Mutating an antibody Fv against a cupin domain

Our target was a cupin type-2 domain-containing protein from the unclassified Microgenomates group, possibly just one domain of it: MKLIHSKTIPFQTVNHVGSTVQKKVLIDKGIIPSLEKFSLATFKPGESAPSHVHTSMYEVYFVDQGLITFTVSSKKIELQKGDCLIIEPNEEHAAINTTQSPTHLIYLGIANG

The starting binder was this antibody Fv: VH: QVQLVQSGAEVKKPGSSVKVSCKASGGSIRNLVISWVRQAPGQGLEWMGWIWALFDATNYAQKFQGRVIITADESSNTAYMELNSLKSEDTAVYYCAKEPIKYFGAKSDDDDWQKYIWGQGTMVTVSS VL: DIVLTQTPLSLPVSLGDQASISCRSSQSLVDSDGINMLHWYLQKPGQSPKLLIYKASKRVSGVPDRFSGSGSGTDFTLKISRVEAEDLGVYFCSQTLRVFIMTFGAGTKLELK

Co-folded model of the target and the binder:
Amino acid sequence: MKLIHSKTIPFQTVNHVGSTVQKKVLIDKGIIPSLEKFSLATFKPGESAPSHVHTSMYEVYFVDQGLITFTVSSKKIELQKGDCLIIEPNEEHAAINTTQSPTHLIYLGIANG
Amino acid sequence: QVQLVQSGAEVKKPGSSVKVSCKASGGSIRNLVISWVRQAPGQGLEWMGWIWALFDATNYAQKFQGRVIITADESSNTAYMELNSLKSEDTAVYYCAKEPIKYFGAKSDDDDWQKYIWGQGTMVTVSS
Amino acid sequence: DIVLTQTPLSLPVSLGDQASISCRSSQSLVDSDGINMLHWYLQKPGQSPKLLIYKASKRVSGVPDRFSGSGSGTDFTLKISRVEAEDLGVYFCSQTLRVFIMTFGAGTKLELK
């Protein structure tokens, strides 16, 4: 059994010291087989995840609070609280929070296995 | 470097429509947030709406809701603003502008603010 | 709705003068990261507006250092330390606190006495 207290984990920079802190990694790779990442993410108003693709990973996005717009393989998908989106390997995707309130997501990356 | 080039001046009658184009170069219109802003003669600037073609997303100022349609054509790399049911008070210079984008987890959006540009403007005159 | 009020509406100057332009917002322009989302444009006769200062105090590359922006919250100031002929035109403040929505002040005309 492993217990992780979210309140004790700081939000971390995505890729560099001085970056905006918007992500909490609760479980990193190497802890649970095939789980690449389990994290909390906050999309501030107007923030966008740029278009990208993963060839060997599933991604799961669960909306805990707020609204968010995805494009997945050029199809627009709007998510609200309680919605769950599965992005399969090789699906190009991007996201934007076009609202005036923050959106809180739970994210899982799962290796294609 | 992104550049925005707009269509030429137009003269319209009240009750008709106008469609102004904004052609992007140096980058794909799909990845740009394009806003439309107008300026009546001797007056200030008034935001009308924006489009982000990547997300098929638009938003319109309440004043123009129901009269304005903003679209993008990725094949011609061009955004359009159509204003319907024209009135004399719609006489203005219409501008398109590329808005800065803040990316999730990015260190800064300062580079995008440094590249904030406007089209040259399109004069639309509405007269009887 | 956010209202921006510029003063003065007309500012007659001699070349070499210091100029100061005020912009007051009906509500705070500080975003969730503590950034003031207030910007300054110059529109020269016959031209489209050009961004000079963004986020209250940051100069666009190529803008001379005689231009400075200051202030926070609801009160902002643009200063020109020594006015040159190329600085004449109409100055607008603008806010983008609301996602991709732009609001403009009425403008301040900087003109020769």

The site was a set of target strands, including Ala41 to Phe43, Gly46 to Ala49, Thr69 to Thr71 and Ala94 to Ile96, with neighboring loops that carried Lys44, Pro45, Thr98 and Gln100. Numbering here runs sequentially along each chain and follows no antibody scheme.

Every structure was computed, as was every verdict on whether binding rose, fell or held; nothing was measured. Each mutant was built on and compared with the baseline, the best design up to that point.

We began with light-chain Val99→Asn, in CDR-L3. The valine lay against target Pro45, Gly46, Thr98 and Gln100, and also made a backbone hydrogen bond with Gln100. The predicted effect was much weaker binding. The mutant could not be placed reliably on the target, perhaps because a polar amide gives up water to enter this spot and finds little in return.

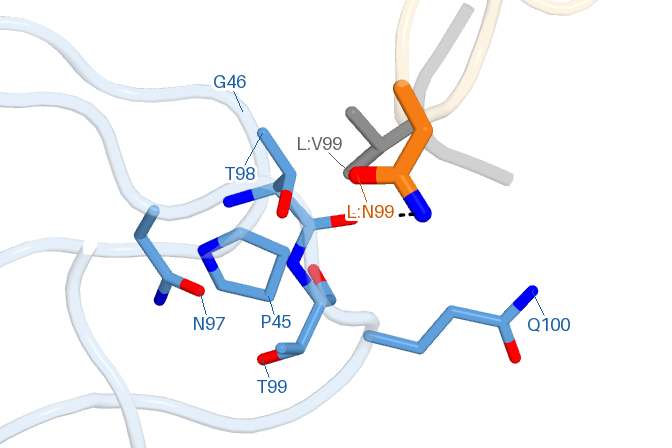
Light-chain Val99→Asn near target Pro45, Gly46, Thr98 and Gln100, with the old side chain in gray, the new one in orange and the target's residues in blue. Only one of the repeated predictions is pictured each time, with dashes for its possible hydrogen bonds; the text goes by what most predictions agree on, which may be fewer bonds.

Next door came light-chain Phe100→Leu, where the ring had only grazed target Gly46. This mutation was predicted to be detrimental. Leucine brushed target Thr98 instead, and such faint contacts hardly explain the loss.

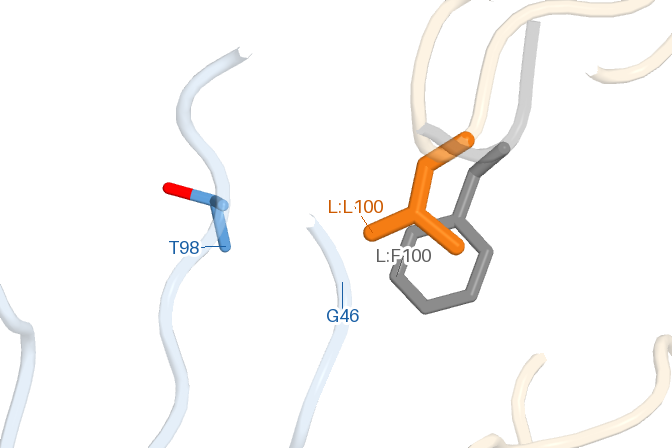
Light-chain Phe100→Leu with target Gly46 and Thr98.

In CDR-H2, heavy-chain Asp56→Ser replaced a residue joined to target Lys76 by a backbone hydrogen bond. The modelled hold on the target was essentially unchanged, and the baseline stayed. Serine kept the bond, which suggests that the backbone mattered here more than the negative charge.

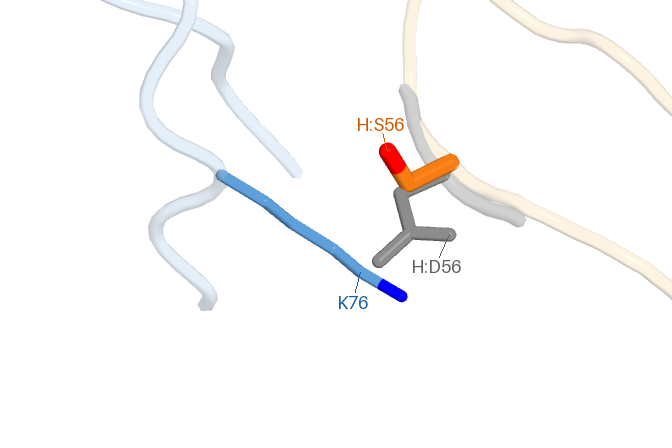
Heavy-chain Asp56→Ser with target Lys76.

Heavy-chain Phe55→Tyr altered a ring that rested on target Thr69, Thr71, Ala94, Ala95 and Ile96. The mutant was expected to stick far worse than the baseline, and no trustworthy bound arrangement emerged. Tyrosine adds only a hydroxyl, so this largely nonpolar patch probably had no room or partner for it.

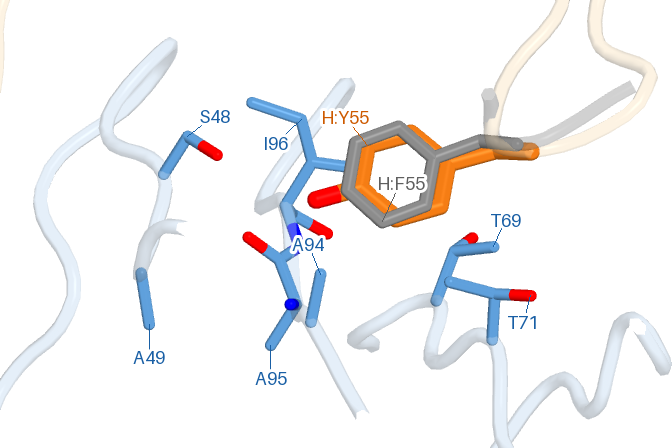
Heavy-chain Phe55→Tyr, laid onto the earlier design's pose, with target Thr69, Thr71, Ala94, Ala95 and Ile96.

In the same loop, heavy-chain Ala57→Leu lengthened a side chain that had no steady contact with the target. Binding was predicted to get stronger, and this became the baseline. Leucine just reached target Lys76, Ile96 and Thr98. Light-chain Phe100 now settled against target Gly46, Ile96 and Thr98, while packing was lost between light-chain Arg98 and target Gln100, and between light-chain Val99 and target Thr98. The extra nonpolar bulk may have helped by reseating its neighbors around target Ile96.

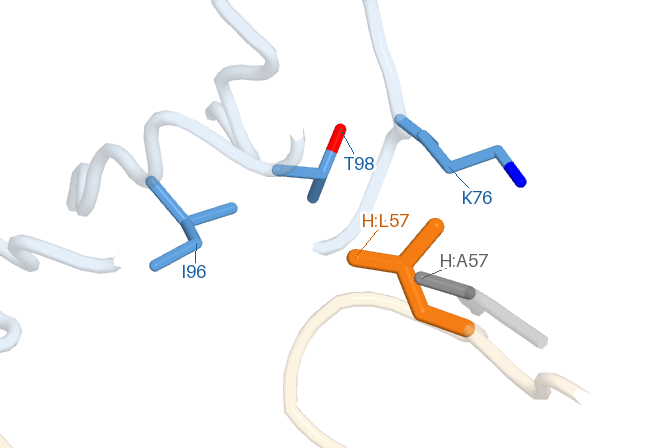
Heavy-chain Ala57→Leu with target Lys76, Ile96 and Thr98.

Light-chain Val99→Asp followed, with the valine still against target Pro45, Gly46 and Gln100 and its hydrogen bond intact. It was predicted to be highly detrimental. As with asparagine, the complex had no dependable geometry, consistent with a position that resists burying polar groups, charged or not.

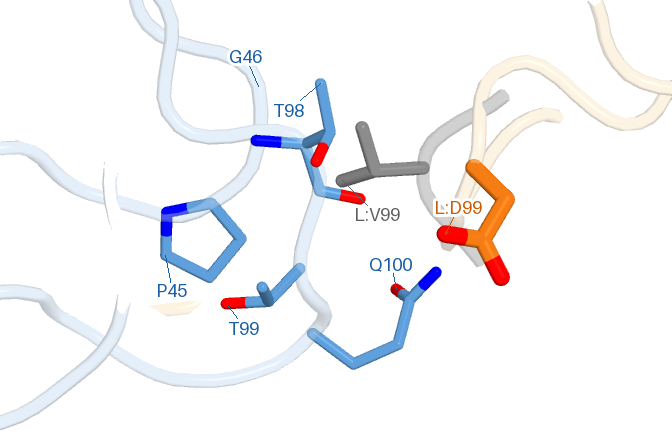
Light-chain Val99→Asp, laid onto the earlier design's pose, with target Pro45, Gly46, Thr98 and Gln100.

The next mutant combined heavy-chain Asp112→Glu and light-chain Arg98→Gln. The aspartate had no steady target contact, and the arginine by now only skimmed target Gln100. The computed hold tightened, and both mutations entered the baseline. The glutamate remained out of steady contact, and the glutamine skimmed the same target residue. Light-chain Val99 regained target Thr98, but heavy-chain Tyr103 lost its packing on target Ser48, as did light-chain Phe100 on target Gly46. These shifts offer no clear explanation, and neither mutation can be credited alone.

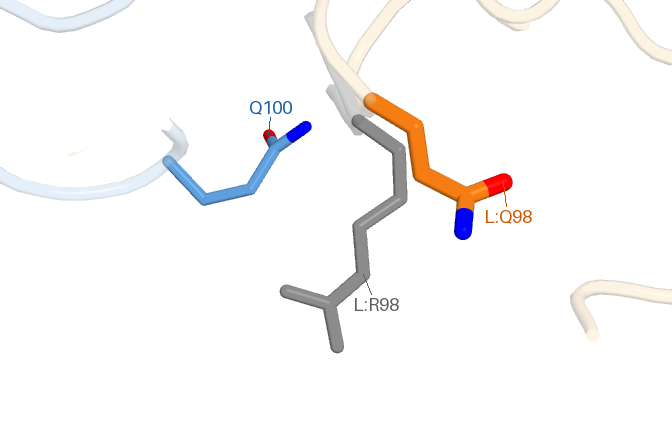
Light-chain Arg98→Gln with target Gln100.

Light-chain Val99→Phe put a ring where valine again touched target Pro45, Gly46, Thr98 and Gln100. This binder was expected to stick worse than the baseline. The ring lay on target Gly46, Ile96 and Thr98, giving up Pro45, Gln100 and the hydrogen bond, and light-chain Phe100 came off target Ile96. Nonpolar character seemed to preserve a bound arrangement, but the ring was probably too big.

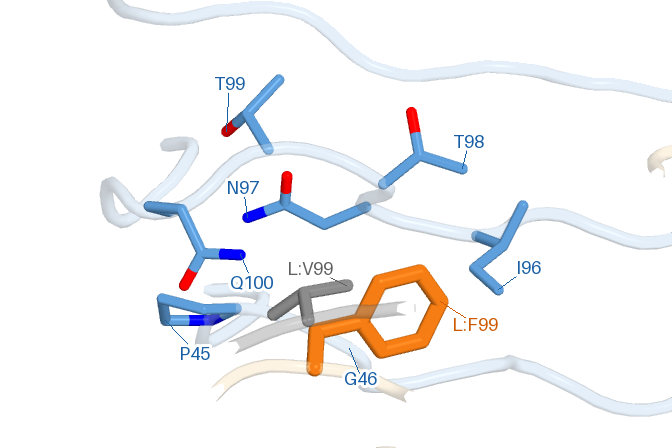
Light-chain Val99→Phe with target Pro45, Gly46, Ile96, Thr98 and Gln100.

Over in CDR-L1, light-chain Asp33→Asn changed a residue that leaned on target Lys44 and formed a salt bridge with it. The computed effect was weaker binding. Asparagine still lay against the lysine and hydrogen-bonded to it, while light-chain Phe100 lost target Ile96. The two side chains are nearly the same shape, so the missing charge was the probable cause.

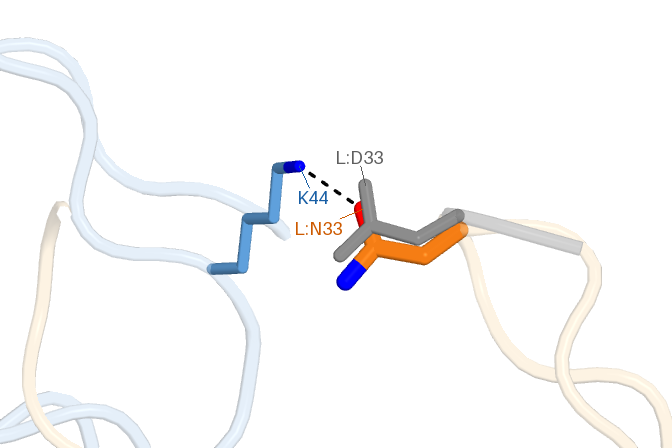
Light-chain Asp33→Asn with target Lys44.

Heavy-chain Trp52→Gly removed a side chain that covered target Ser48 and Ile96. The mutation was predicted to harm binding. Glycine made no steady contact. Heavy-chain Trp50 picked up target Thr98, and heavy-chain Phe55 and Leu57 gained packing on target Thr69, but apparently these did not make up for the missing ring.

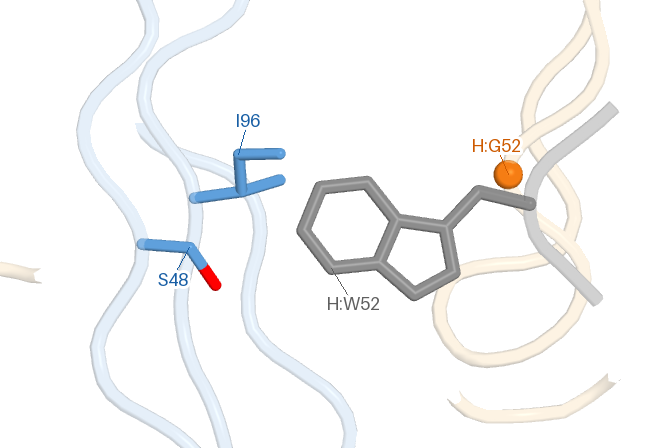
Heavy-chain Trp52→Gly with target Ser48 and Ile96.

In CDR-H3, heavy-chain Ala106→Asp replaced a methyl group that lightly touched target Ser19. The modelled hold loosened. Aspartate lay against target Val14, and heavy-chain Lys102 gained a hydrogen bond to the backbone of target Pro45. The cost of setting a charge against a nonpolar valine may have outweighed that bond.

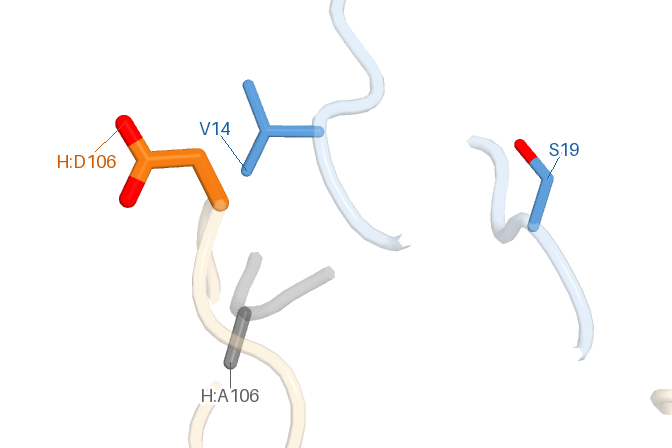
Heavy-chain Ala106→Asp with target Val14 and Ser19.

Heavy-chain Leu54→Gly took away a side chain resting on target Thr71. The mutant was expected to bind less well than the baseline. Glycine scarcely reached the threonine, although heavy-chain Tyr103 recovered target Ser48 and heavy-chain Gly105 formed a backbone-to-backbone hydrogen bond with target Thr20. Lost packing and a floppier loop were both plausible reasons.

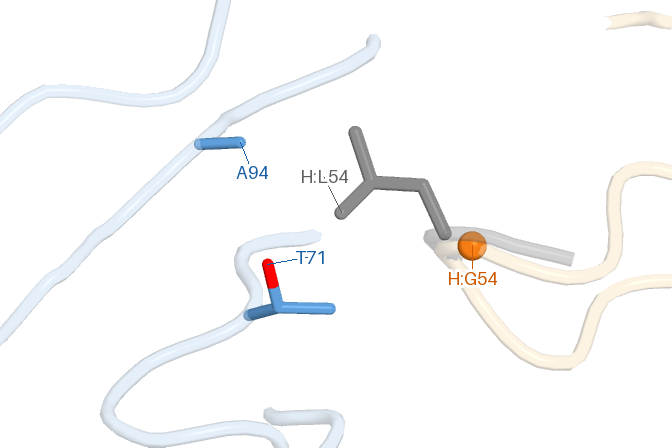
Heavy-chain Leu54→Gly with target Thr71 and Ala94.

Light-chain Gln98→Lys revisited a residue at the fringe of target Gln100. Predicted binding was neither stronger nor weaker, so the glutamine stayed. Lysine made fuller contact with target Gln100, which suggests that this contact was worth little.

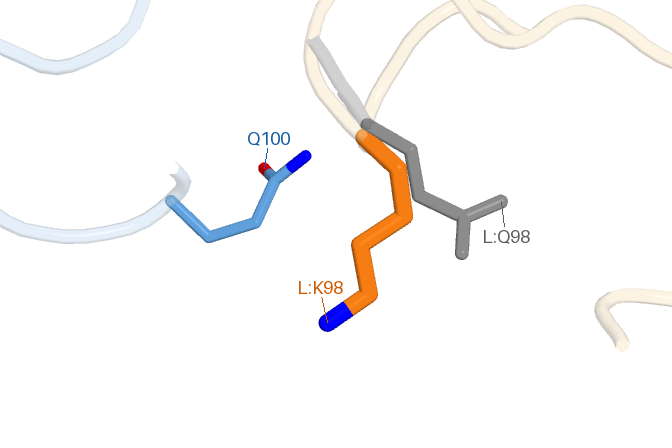
Light-chain Gln98→Lys with target Gln100.

Heavy-chain Trp52→Phe trimmed the ring system lying over target Ser48 and Ile96. It was predicted to be beneficial, and it joined the baseline. Phenylalanine kept only Ile96, but heavy-chain Phe55 gained packing on target Thr69 and Phe70, and heavy-chain Phe104 on target Ala49. Taken with the glycine mutant, this suggests that Ile96 needed covering, and that a smaller ring did so while letting the other aromatics sit closer.

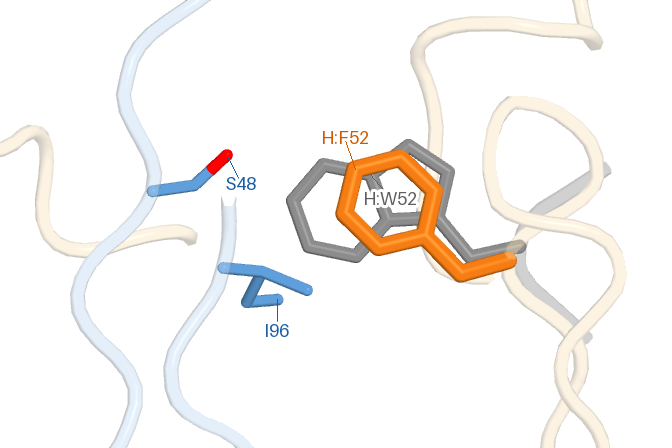
Heavy-chain Trp52→Phe with target Ser48 and Ile96.

Light-chain Phe100→Trp enlarged another ring resting on target Ile96. The computed hold loosened. Tryptophan kept that contact and light-chain Gln98 closed on target Gln100, but heavy-chain Phe104 lost target Ala49 and light-chain Val99 lost target Thr98. The extra bulk may have displaced its neighbors; since leucine had also fallen short, phenylalanine seemed the best fit of the three.

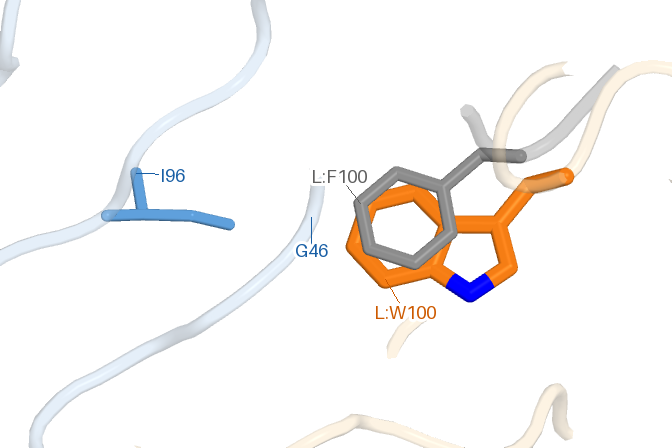
Light-chain Phe100→Trp with target Gly46 and Ile96.

The best design overall carried heavy-chain Trp52→Phe, Ala57→Leu and Asp112→Glu, together with light-chain Arg98→Gln. Its interface was modelled with confidence, and it was predicted to bind far better than the starting Fv.

Its sequence was: VH: QVQLVQSGAEVKKPGSSVKVSCKASGGSIRNLVISWVRQAPGQGLEWMGWIFALFDLTNYAQKFQGRVIITADESSNTAYMELNSLKSEDTAVYYCAKEPIKYFGAKSDDDEWQKYIWGQGTMVTVSS VL: DIVLTQTPLSLPVSLGDQASISCRSSQSLVDSDGINMLHWYLQKPGQSPKLLIYKASKRVSGVPDRFSGSGSGTDFTLKISRVEAEDLGVYFCSQTLQVFIMTFGAGTKLELK

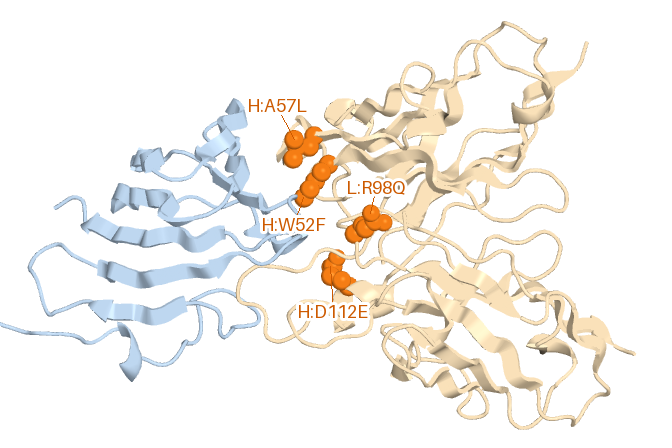
The whole final complex, with the target in pale blue, the binder in pale orange and the side chains that differ from the start as orange spheres.

So what did this target want? The predictions favored nonpolar side chains of just the right size over the strands bearing target Thr69, Thr71 and Ile96: phenylalanine at heavy-chain 52 and 55 and light-chain 100, and leucine at heavy-chain 54 and 57. They favored a compact valine at light-chain 99, against target Pro45 and Gly46, and a negative charge at light-chain 33, facing target Lys44. Heavy-chain Lys102, Tyr103 and Phe104 also carried the modelled interface, with the lysine and phenylalanine pairing with the backbone of target Ser48, though none was mutated. Heavy-chain 56 tolerated serine, and light-chain 98 took glutamine or lysine about equally.

Above all, the predictions argued against a polar side chain at light-chain 99 or a hydroxyl on heavy-chain Phe55. They also disfavored larger rings at light-chain 99 and 100, leucine at light-chain 100, glycine at heavy-chain 52 or 54, and an acidic side chain against target Val14.